# Tuning a minibinder against a DUF5085 family protein

The target is a DUF5085 family protein from Erysipelothrix sp., or possibly one domain of it.

Target sequence: MAYKVELLENKPIYVASMKMTIPDYSAALAIRAVKTMENELKRHDINFIEPNYNFAIAHDSEHRIELIDVEVVVAVDKMGNDTNMIHFTQLPESQDIIRVTADVFEDVHIGLAEWMHDNDYEADGILRAVIHEGDTFIYDCPIKVSED

Starting binder, 94 residues: SEEEERERLLKIAEYTAKYLAHMIRKGYLRPTASAVEFRARYLSALVDEDKREVVRRKMEEALRKLDEEAVVKFLEEIEELALEGAREAERRRQ

Co-folded model of the target and the binder:
């Protein structure tokens, strides 16, 4: 069992997102979605921030039991106007984030659970599957101090 | 030692069950087959042998439904069985 946990410094970040309804999530699909978004955003003079911050989140489909709604999110240098495909918003400024990196997916959940227990934190947002080129699993979890 | 490893696994099992139940109840994580199967593997190793068929049946029910209620119920019930196994093992050592 091997994982690394980092507490990230919270910064206000503009994001663009694209939703997909698919039968199953894959990293390859997410990477292709990011490239599609990059091409579309460049046509409107909007660029990814440096260093890049791109992630996916999964929601249950309200109308389709066999499908999932996946939202691919990319951090950008400025706000744009919503299109049929891309929605713009800003990530919360005041939210603490921890990042877990692991070679095995199951160690992500173990790392999050152990760290939050040992430090008296609880999750405060949807888990973010960081999109990157590589075989490791990187997940960001919004957190807050445990109330009970 | 074998006892130290068992104690470590019980702590991990308890922490991950509480974390996953919280995440699923809040809508921060989907109740997936992977989450159920992962928990069943770890917790089955910690449960007394005569209770492992109960774990298997509960896992199958959770996998059949894969909704918030079914998965959270599974996480809580299986944790209780693992804790009972730990308490029973401790009583036998006294």
């Amino acid at each position: 069992m091997a994982y690394k946990v980092e507490l990230l410094e919270n910064k206000p970040i503009y994001v663009a997102s694209m939703k997909m309804t698919i039968p199953d999530y894959s990293a390859a699909l997410a990477i292709r979605a990011v490239k599609t978004m990059e091409n579309e955003l460049k046509r409107h003079d909007i660029n990814f921030i440096e260093p890049n911050y791109n992630f996916a989140i999964a929601h249950d489909s309200e109308h389709r039991i066999e499908l999932i709604d996946v939202e691919v999110v990319v951090a950008v240098d400025k706000m744009g106007n919503d299109t049929n495909m891309i929605h713009f918003t800003q990530l919360p400024e005041s939210q603490d984030i921890i990042r877990v990196t692991a070679d095995v997916f199951e160690d992500v959940h173990i790392g999050l659970a152990e760290w939050m227990h040992d430090n008296d934190y609880e999750a405060d947002g949807i888990l973010r599957a960081v999109i990157h080129e590589g075989d490791t699993f990187i997940y960001d979890c919004p957190i807050k101090v445990s109330e009970d | 030692s074998e006892e130290e490893e068992r104690e470590r696994l019980l702590k991990i099992a308890e922490y991950t069950a509480k974390y996953l139940a919280h995440m699923i109840r809040k809508g921060y994580l989907r109740p997936t087959a992977s989450a159920v199967e992962f928990r069943a593997r770890y917790l089955s190793a910690l449960v007394d042998e005569d209770k492992r068929e109960v774990v298997r049946r509960k896992m199958e029910e959770a996998l059949r439904k894969l909704d918030e209620e079914a998965v959270v119920k599974f996480l809580e019930e299986i944790e209780e069985l693992a804790l009972e196994g730990a308490r029973e093992a401790e009583r036998r050592r006294q």

The target's site combines a helical face running from E106 to H117, the strand and loop from E122 to L127, and a strand patch including A58, H59, D60 and I68. The binder meets it with helix 1, helix 2 and the loop between them. All structures and effects described here are predictions from a structural model, plausible but unverified by measurement.

Each mutant is built on, and compared with, the parent sequence, meaning the best design so far. Mutated positions always belong to the binder.

## 1. Y19W/Y28G

Y19, in helix 1, hydrogen-bonds to the target's H109 and rests against L112, A113 and M116. Y28, in the loop, covers target residues A123 to I126.

Predicted binding of Y19W/Y28G shows a large loss relative to the parent sequence. The model cannot place the mutant reliably. Tryptophan is bulkier and lacks the hydroxyl, while glycine removes a whole ring, so either could be responsible.

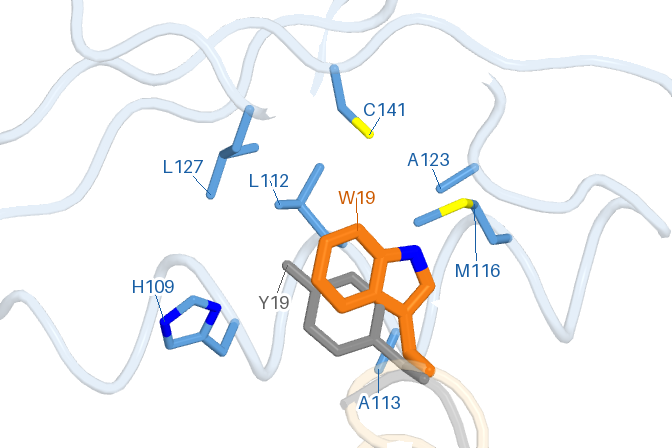
Y19W, laid onto the parent's pose near target H109, L112, A113 and M116, with the old side chain gray, the new one orange and target residues blue. Only one of the repeated predictions is pictured each time, with dashes for its possible hydrogen bonds; the text follows the consensus of the predictions, so the two can differ.

## 2. Y15D/M23Q

Both positions lie in helix 1. Y15 contacts the target's A113, E114 and H117, and M23 contacts its A123 and L127.

If Y15D/M23Q is made, the binder is expected to bind much worse. No dependable pose emerges. Aspartate would bring negative charge near target E114, and glutamine would put a polar amide against nonpolar side chains. Both may contribute.

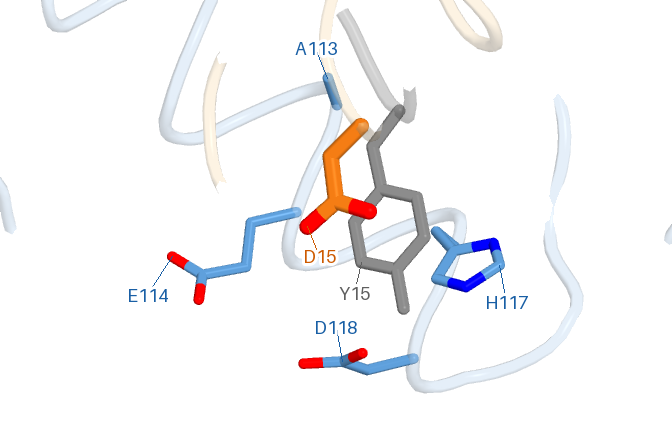
Y15D beside target A113, E114, H117 and D118.

## 3. Y19D/F38Q

Y19 spans the target helix from H109 to M116, while F38, in helix 2, lies against target E106 and I110.

For Y19D/F38Q, predicted affinity is far lower than the parent's, and the binding arrangement is uncertain. Two aromatic rings give way to smaller polar groups, probably sacrificing buried surface, though their effects cannot be separated.

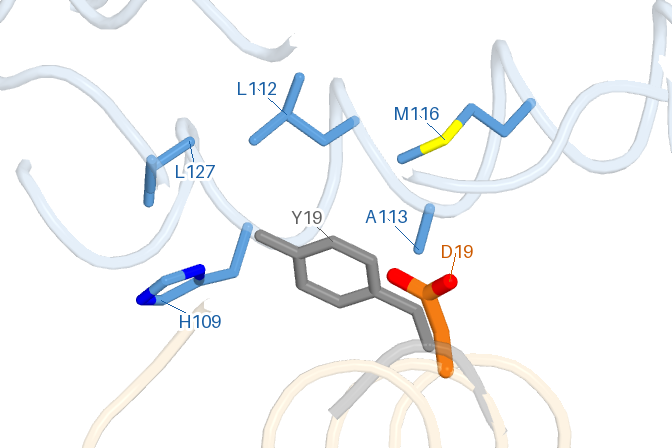
Y19D, laid onto the parent's pose near target H109, L112, A113 and M116.

## 4. Y15R/T16F

Y15 sits over target A113, E114 and H117. Its neighbor T16 touches target I110 and A113.

With Y15R/T16F, the modelled binder holds the target much less firmly. R15 keeps the tyrosine's contacts, adding a hydrogen bond to H117 and a salt bridge to target D118. F16 meets target H109 instead of the threonine's partners, and the binder's I12, L20 and R30 lose touch with target M1, H109 and H59, respectively. The new ring may crowd the interface, but neither mutation is tested alone.

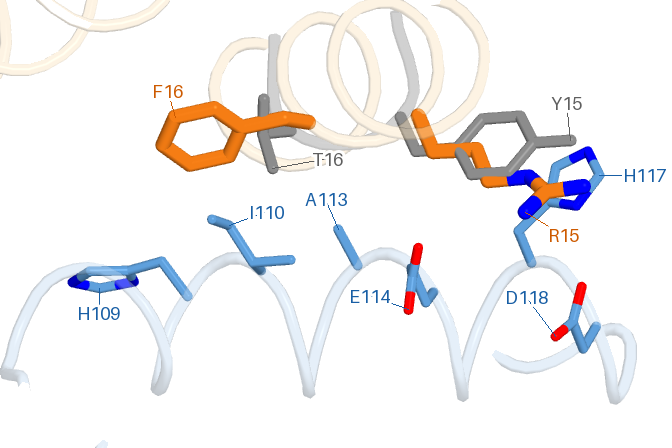
Y15R/T16F near target H109, I110, A113, H117 and D118.

## 5. I12R/E14Y

In helix 1, I12 touches the target's M1 and I110, whereas E14 has no consistent partner.

The computed result for I12R/E14Y is a large gain in binding, and it becomes the parent sequence. R12 lies along I110 and forms a salt bridge with target E114, while Y14 stays free of steady contacts. The gain comes although the binder's Y15 loses target A113, and its T16 and Y42 lose I110. Arginine plausibly suits this spot by pairing a nonpolar stem with a positive tip, but a contribution from E14Y cannot be excluded.

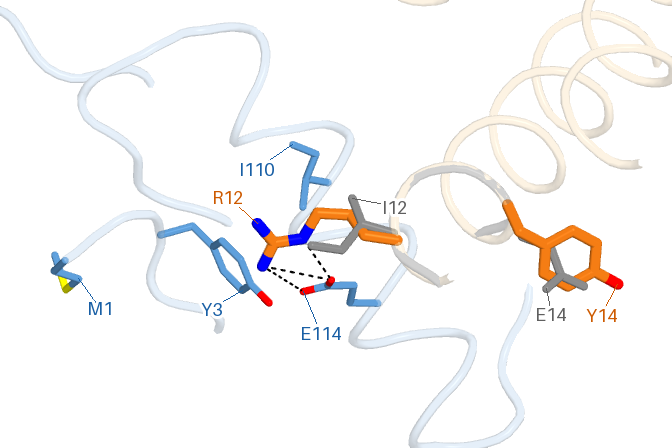
I12R/E14Y with target M1, Y3, I110 and E114.

## 6. R12M/R30Y

R12 pairs with target E114 and touches I110. In the loop, R30 pairs with target D60 and touches I68.

R12M/R30Y is predicted to bind worse than the parent. M12 retains contact only with E114, and Y30 rests on target A58, D60 and I68. Both salt bridges disappear, suggesting that neutral contact does not replace charge pairing at one or both positions.

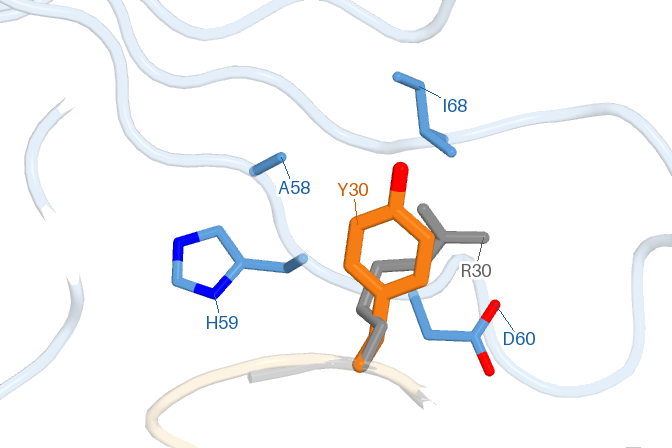
R30Y beside target A58, H59, D60 and I68.

## 7. R12W/M23Q

R12 contacts target I110 and E114, and M23 in this parent touches only target A123.

Expected affinity for R12W/M23Q is far lower, and the model settles on no trustworthy complex. Tryptophan cannot form the salt bridge, and glutamine makes a nonpolar contact polar. M23Q also appeared in mutant 2, which makes it suspect without isolating it.

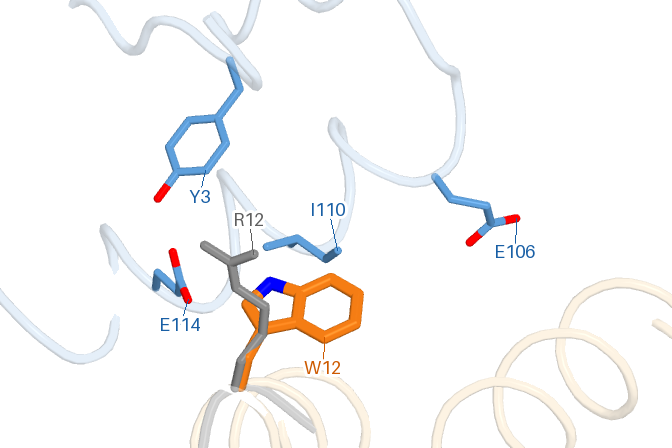
R12W, laid onto the parent's pose near target Y3, E106, I110 and E114.

## 8. M23R

This mutation changes only the methionine that touches target A123.

With M23R, the binder's predicted hold is weaker. R23 reaches target A123 and L127 and hydrogen-bonds to the backbone of G125, and the binder's H22 gains contact with target E122. However, the binder's L29 leaves target H109, and its K26 approaches the like-charged target K144. That repulsion, or the cost of a charge in nonpolar surroundings, may outweigh the added contacts.

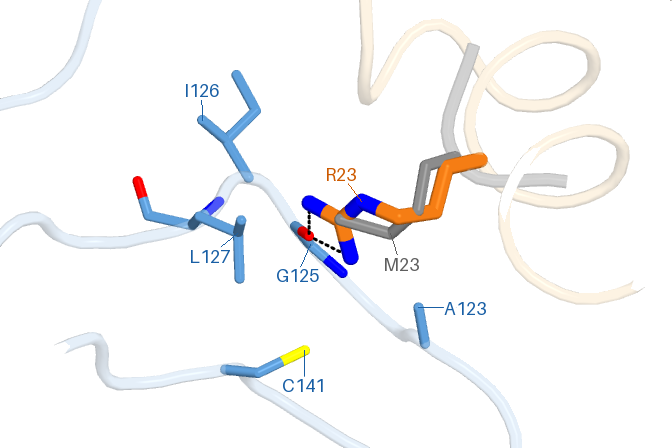
M23R among target A123, G125, I126 and L127.

## 9. F38Y

In the current parent, F38 rests against target E106.

Modelled binding of F38Y is roughly level with the parent, which is retained. Y38 makes the same contact, so the ring seems to do the work and the hydroxyl is merely tolerated.

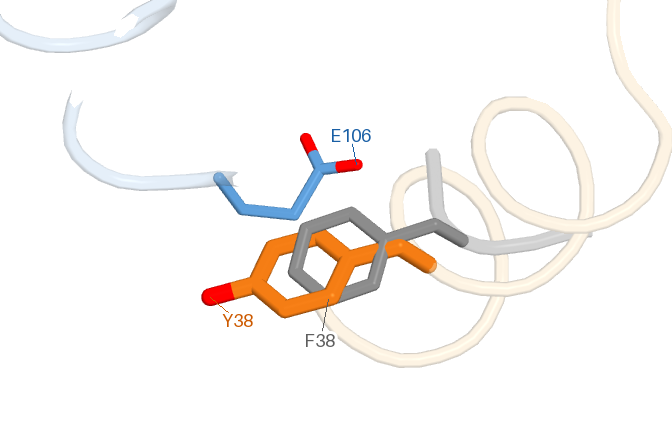
F38Y beside target E106.

## 10. P31A/F38L

The loop residue P31 only grazes target D60, and F38 leans on target E106.

If P31A/F38L is made, binding is expected to worsen. A31 still grazes D60 and the binder's Y15 regains target A113, but L38 has no steady partner. Leucine may lack the ring's reach, or losing proline may loosen the loop.

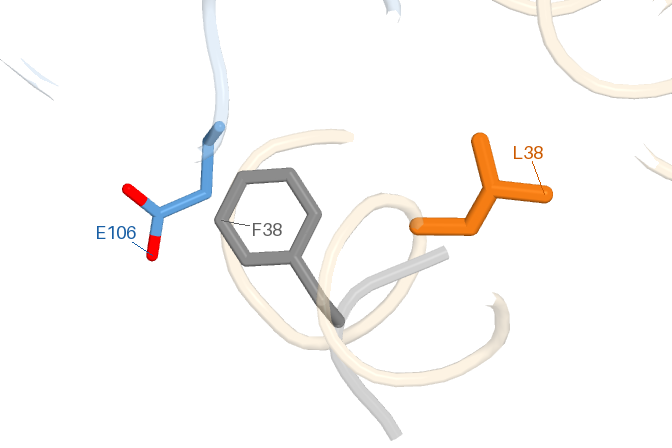
F38L beside target E106.

## 11. Y28K

Y28 lies across the target's A123, D124, G125 and I126.

The predicted affinity of Y28K is far below the parent's, with no reliable pose. This single mutation shows that the position matters. A flat ring probably covers this stretch in a way flexible lysine cannot, even with acidic D124 nearby.

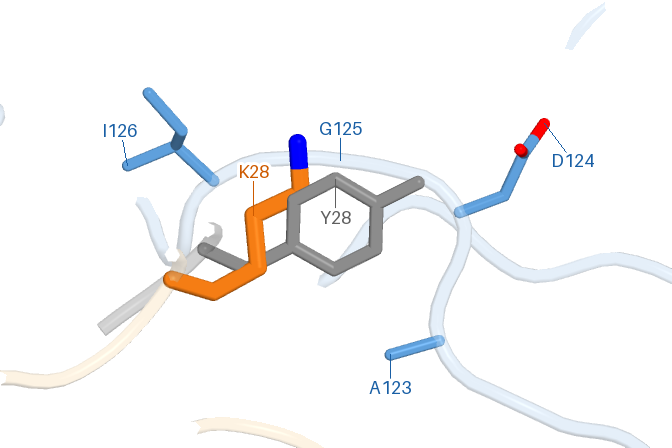
Y28K beside target A123, D124, G125 and I126.

## 12. T16E/F38L

T16 now touches target H109, and F38 touches target E106.

With T16E/F38L, the computed grip is much weaker. The binder shifts on the target, leaving E16 against H109 and L38 brushing target D60 and I65. F38L accompanied a milder loss in mutant 10, hinting that glutamate fits poorly at position 16, although P31A complicates that comparison.

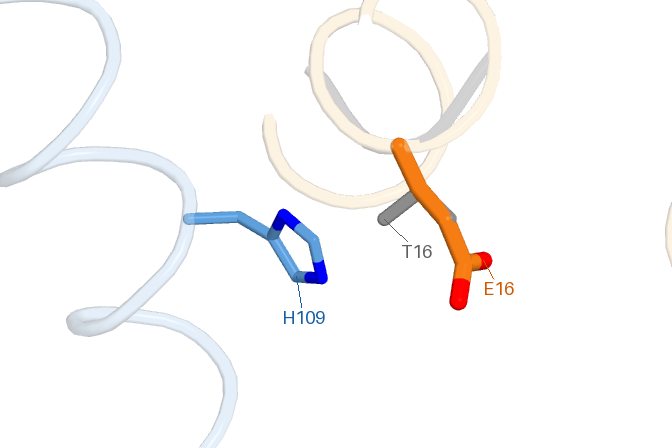
T16E near target H109, with the old binder laid onto the new pose.

## 13. R39F

R39, in helix 2, forms a salt bridge with target E106.

For R39F, the predicted result is near parity, so the parent stays. F39 makes no steady contact. Elsewhere, the binder's T16 regains target I110 and A113, and its Y28 forms a backbone hydrogen bond with target L127. Either these offset the lost salt bridge or it contributes little.

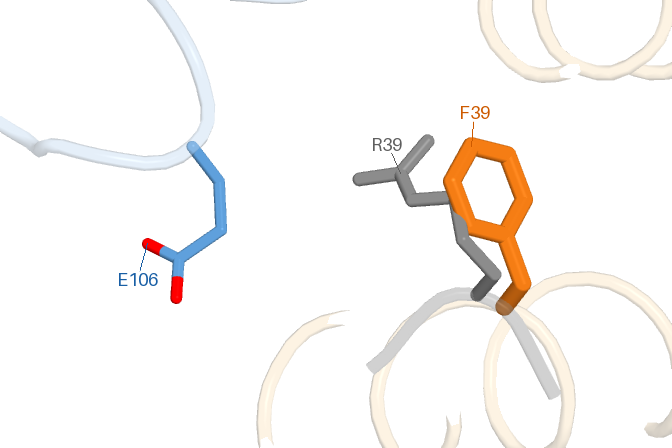
R39F beside target E106.

## 14. R12Y/Y15D

R12 touches target I110 and pairs with E114, while Y15 rests on and hydrogen-bonds to target H117.

R12Y/Y15D is expected to bind much worse. Y12 touches target M1 and offers E114 a hydrogen bond in place of the salt bridge. D15 touches H117 without hydrogen-bonding to it. Together the mutations remove a positive charge and add a negative one beside an acidic patch, a likely reason for the loss.

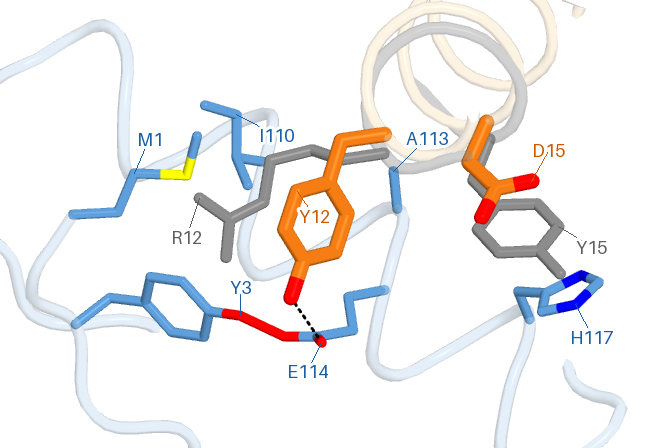
R12Y/Y15D near target M1, I110, E114 and H117.

## 15. Y19F/Y28R

Y19 hydrogen-bonds to target H109 and covers L112, A113 and M116. Y28 covers target A123 to I126.

Computed affinity for Y19F/Y28R is far lower, and its placement is unreliable. Phenylalanine lacks the hydroxyl available to H109, but arginine resembles the lysine that was damaging alone at position 28. This mutant therefore cannot establish whether the hydroxyl is needed.

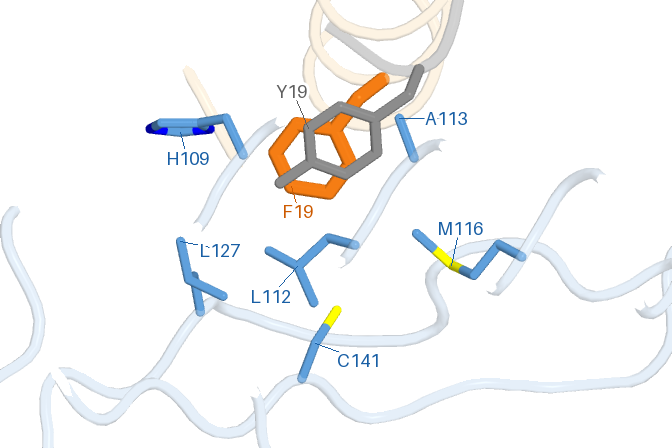
Y19F beside target H109, L112, A113 and M116.

## 16. Y28F

Here Y28, lying over target A123 to I126, loses only its hydroxyl.

With Y28F, the binder is predicted to hold about as firmly, and the parent is kept. F28 preserves those contacts and adds a backbone hydrogen bond to target L127. Set beside Y28K, this suggests that the ring is the important feature.

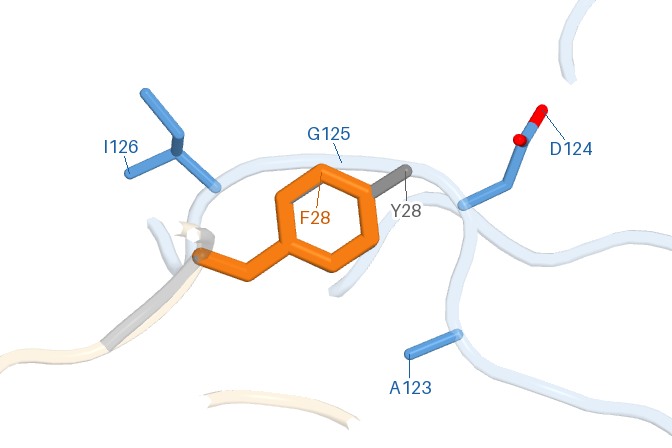
Y28F beside target A123, D124, G125 and I126.

## 17. R39L

The parent's R39 is salt-bridged to target E106.

Predicted binding of R39L shows a gain, and the mutation is carried forward. L39 has no steady target contact, but the binder's F38 regains target I110 and its Y28 makes the backbone bond to target L127. That bond also appeared with R39F and Y28F without a gain. Leucine, which favors helices, may help seat helix 2, though the contacts do not settle the cause.

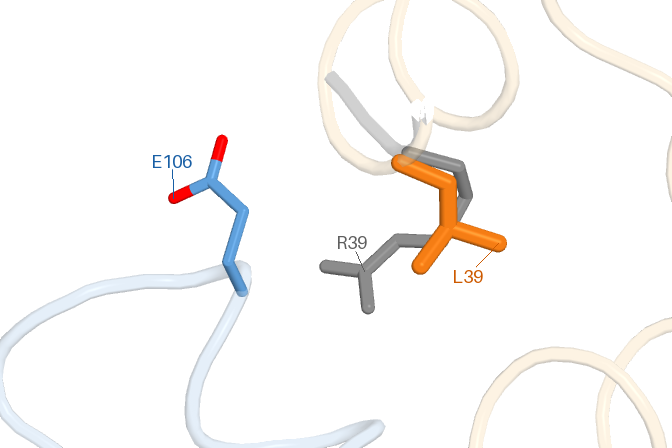
R39L beside target E106.

## What this target wants from a binder

The best design carries I12R/E14Y/R39L. It has a confidently modelled interface and is predicted to bind far better than the starting binder.

Final sequence: SEEEERERLLKRAYYTAKYLAHMIRKGYLRPTASAVEFLARYLSALVDEDKREVVRRKMEEALRKLDEEAVVKFLEEIEELALEGAREAERRRQ

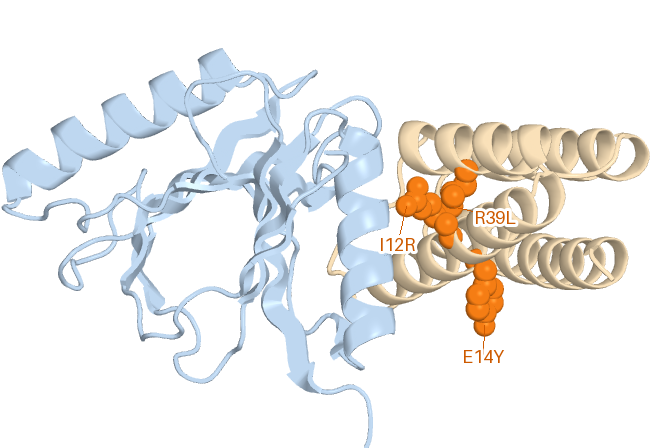
The final complex, with the target pale blue, the binder pale orange and side chains that differ from the start as orange spheres.

Along the target helix, the predictions favor arginine at binder position 12, bridging I110 and E114, and retaining Y15 against H117, a small T16 beside H109, and Y19 across H109 to M116. This evidence comes from double mutants, so individual preferences remain tentative. The binder's L20 and L29 also contact H109 but were never varied.

At the target's A123 to L127 stretch, the predictions favor tyrosine or phenylalanine at binder position 28 and methionine over arginine at 23, with the binder's H22 bonding to the A123 backbone. The binder's R30 remains, though it ends up touching target A58 and H59 without its D60 salt bridge. In helix 2, either phenylalanine or tyrosine suits position 38, and leucine at 39 is favored despite giving up a salt bridge.

The predictions argue against a positive residue at 28 and, less conclusively, against acidic residues at 15, 16 or 19, a bulky ring at 16, and giving up the ring at 38. Extra hydrogen bonds or salt bridges alone do not ensure better predicted binding, so judge each mutation by what happens across the whole interface.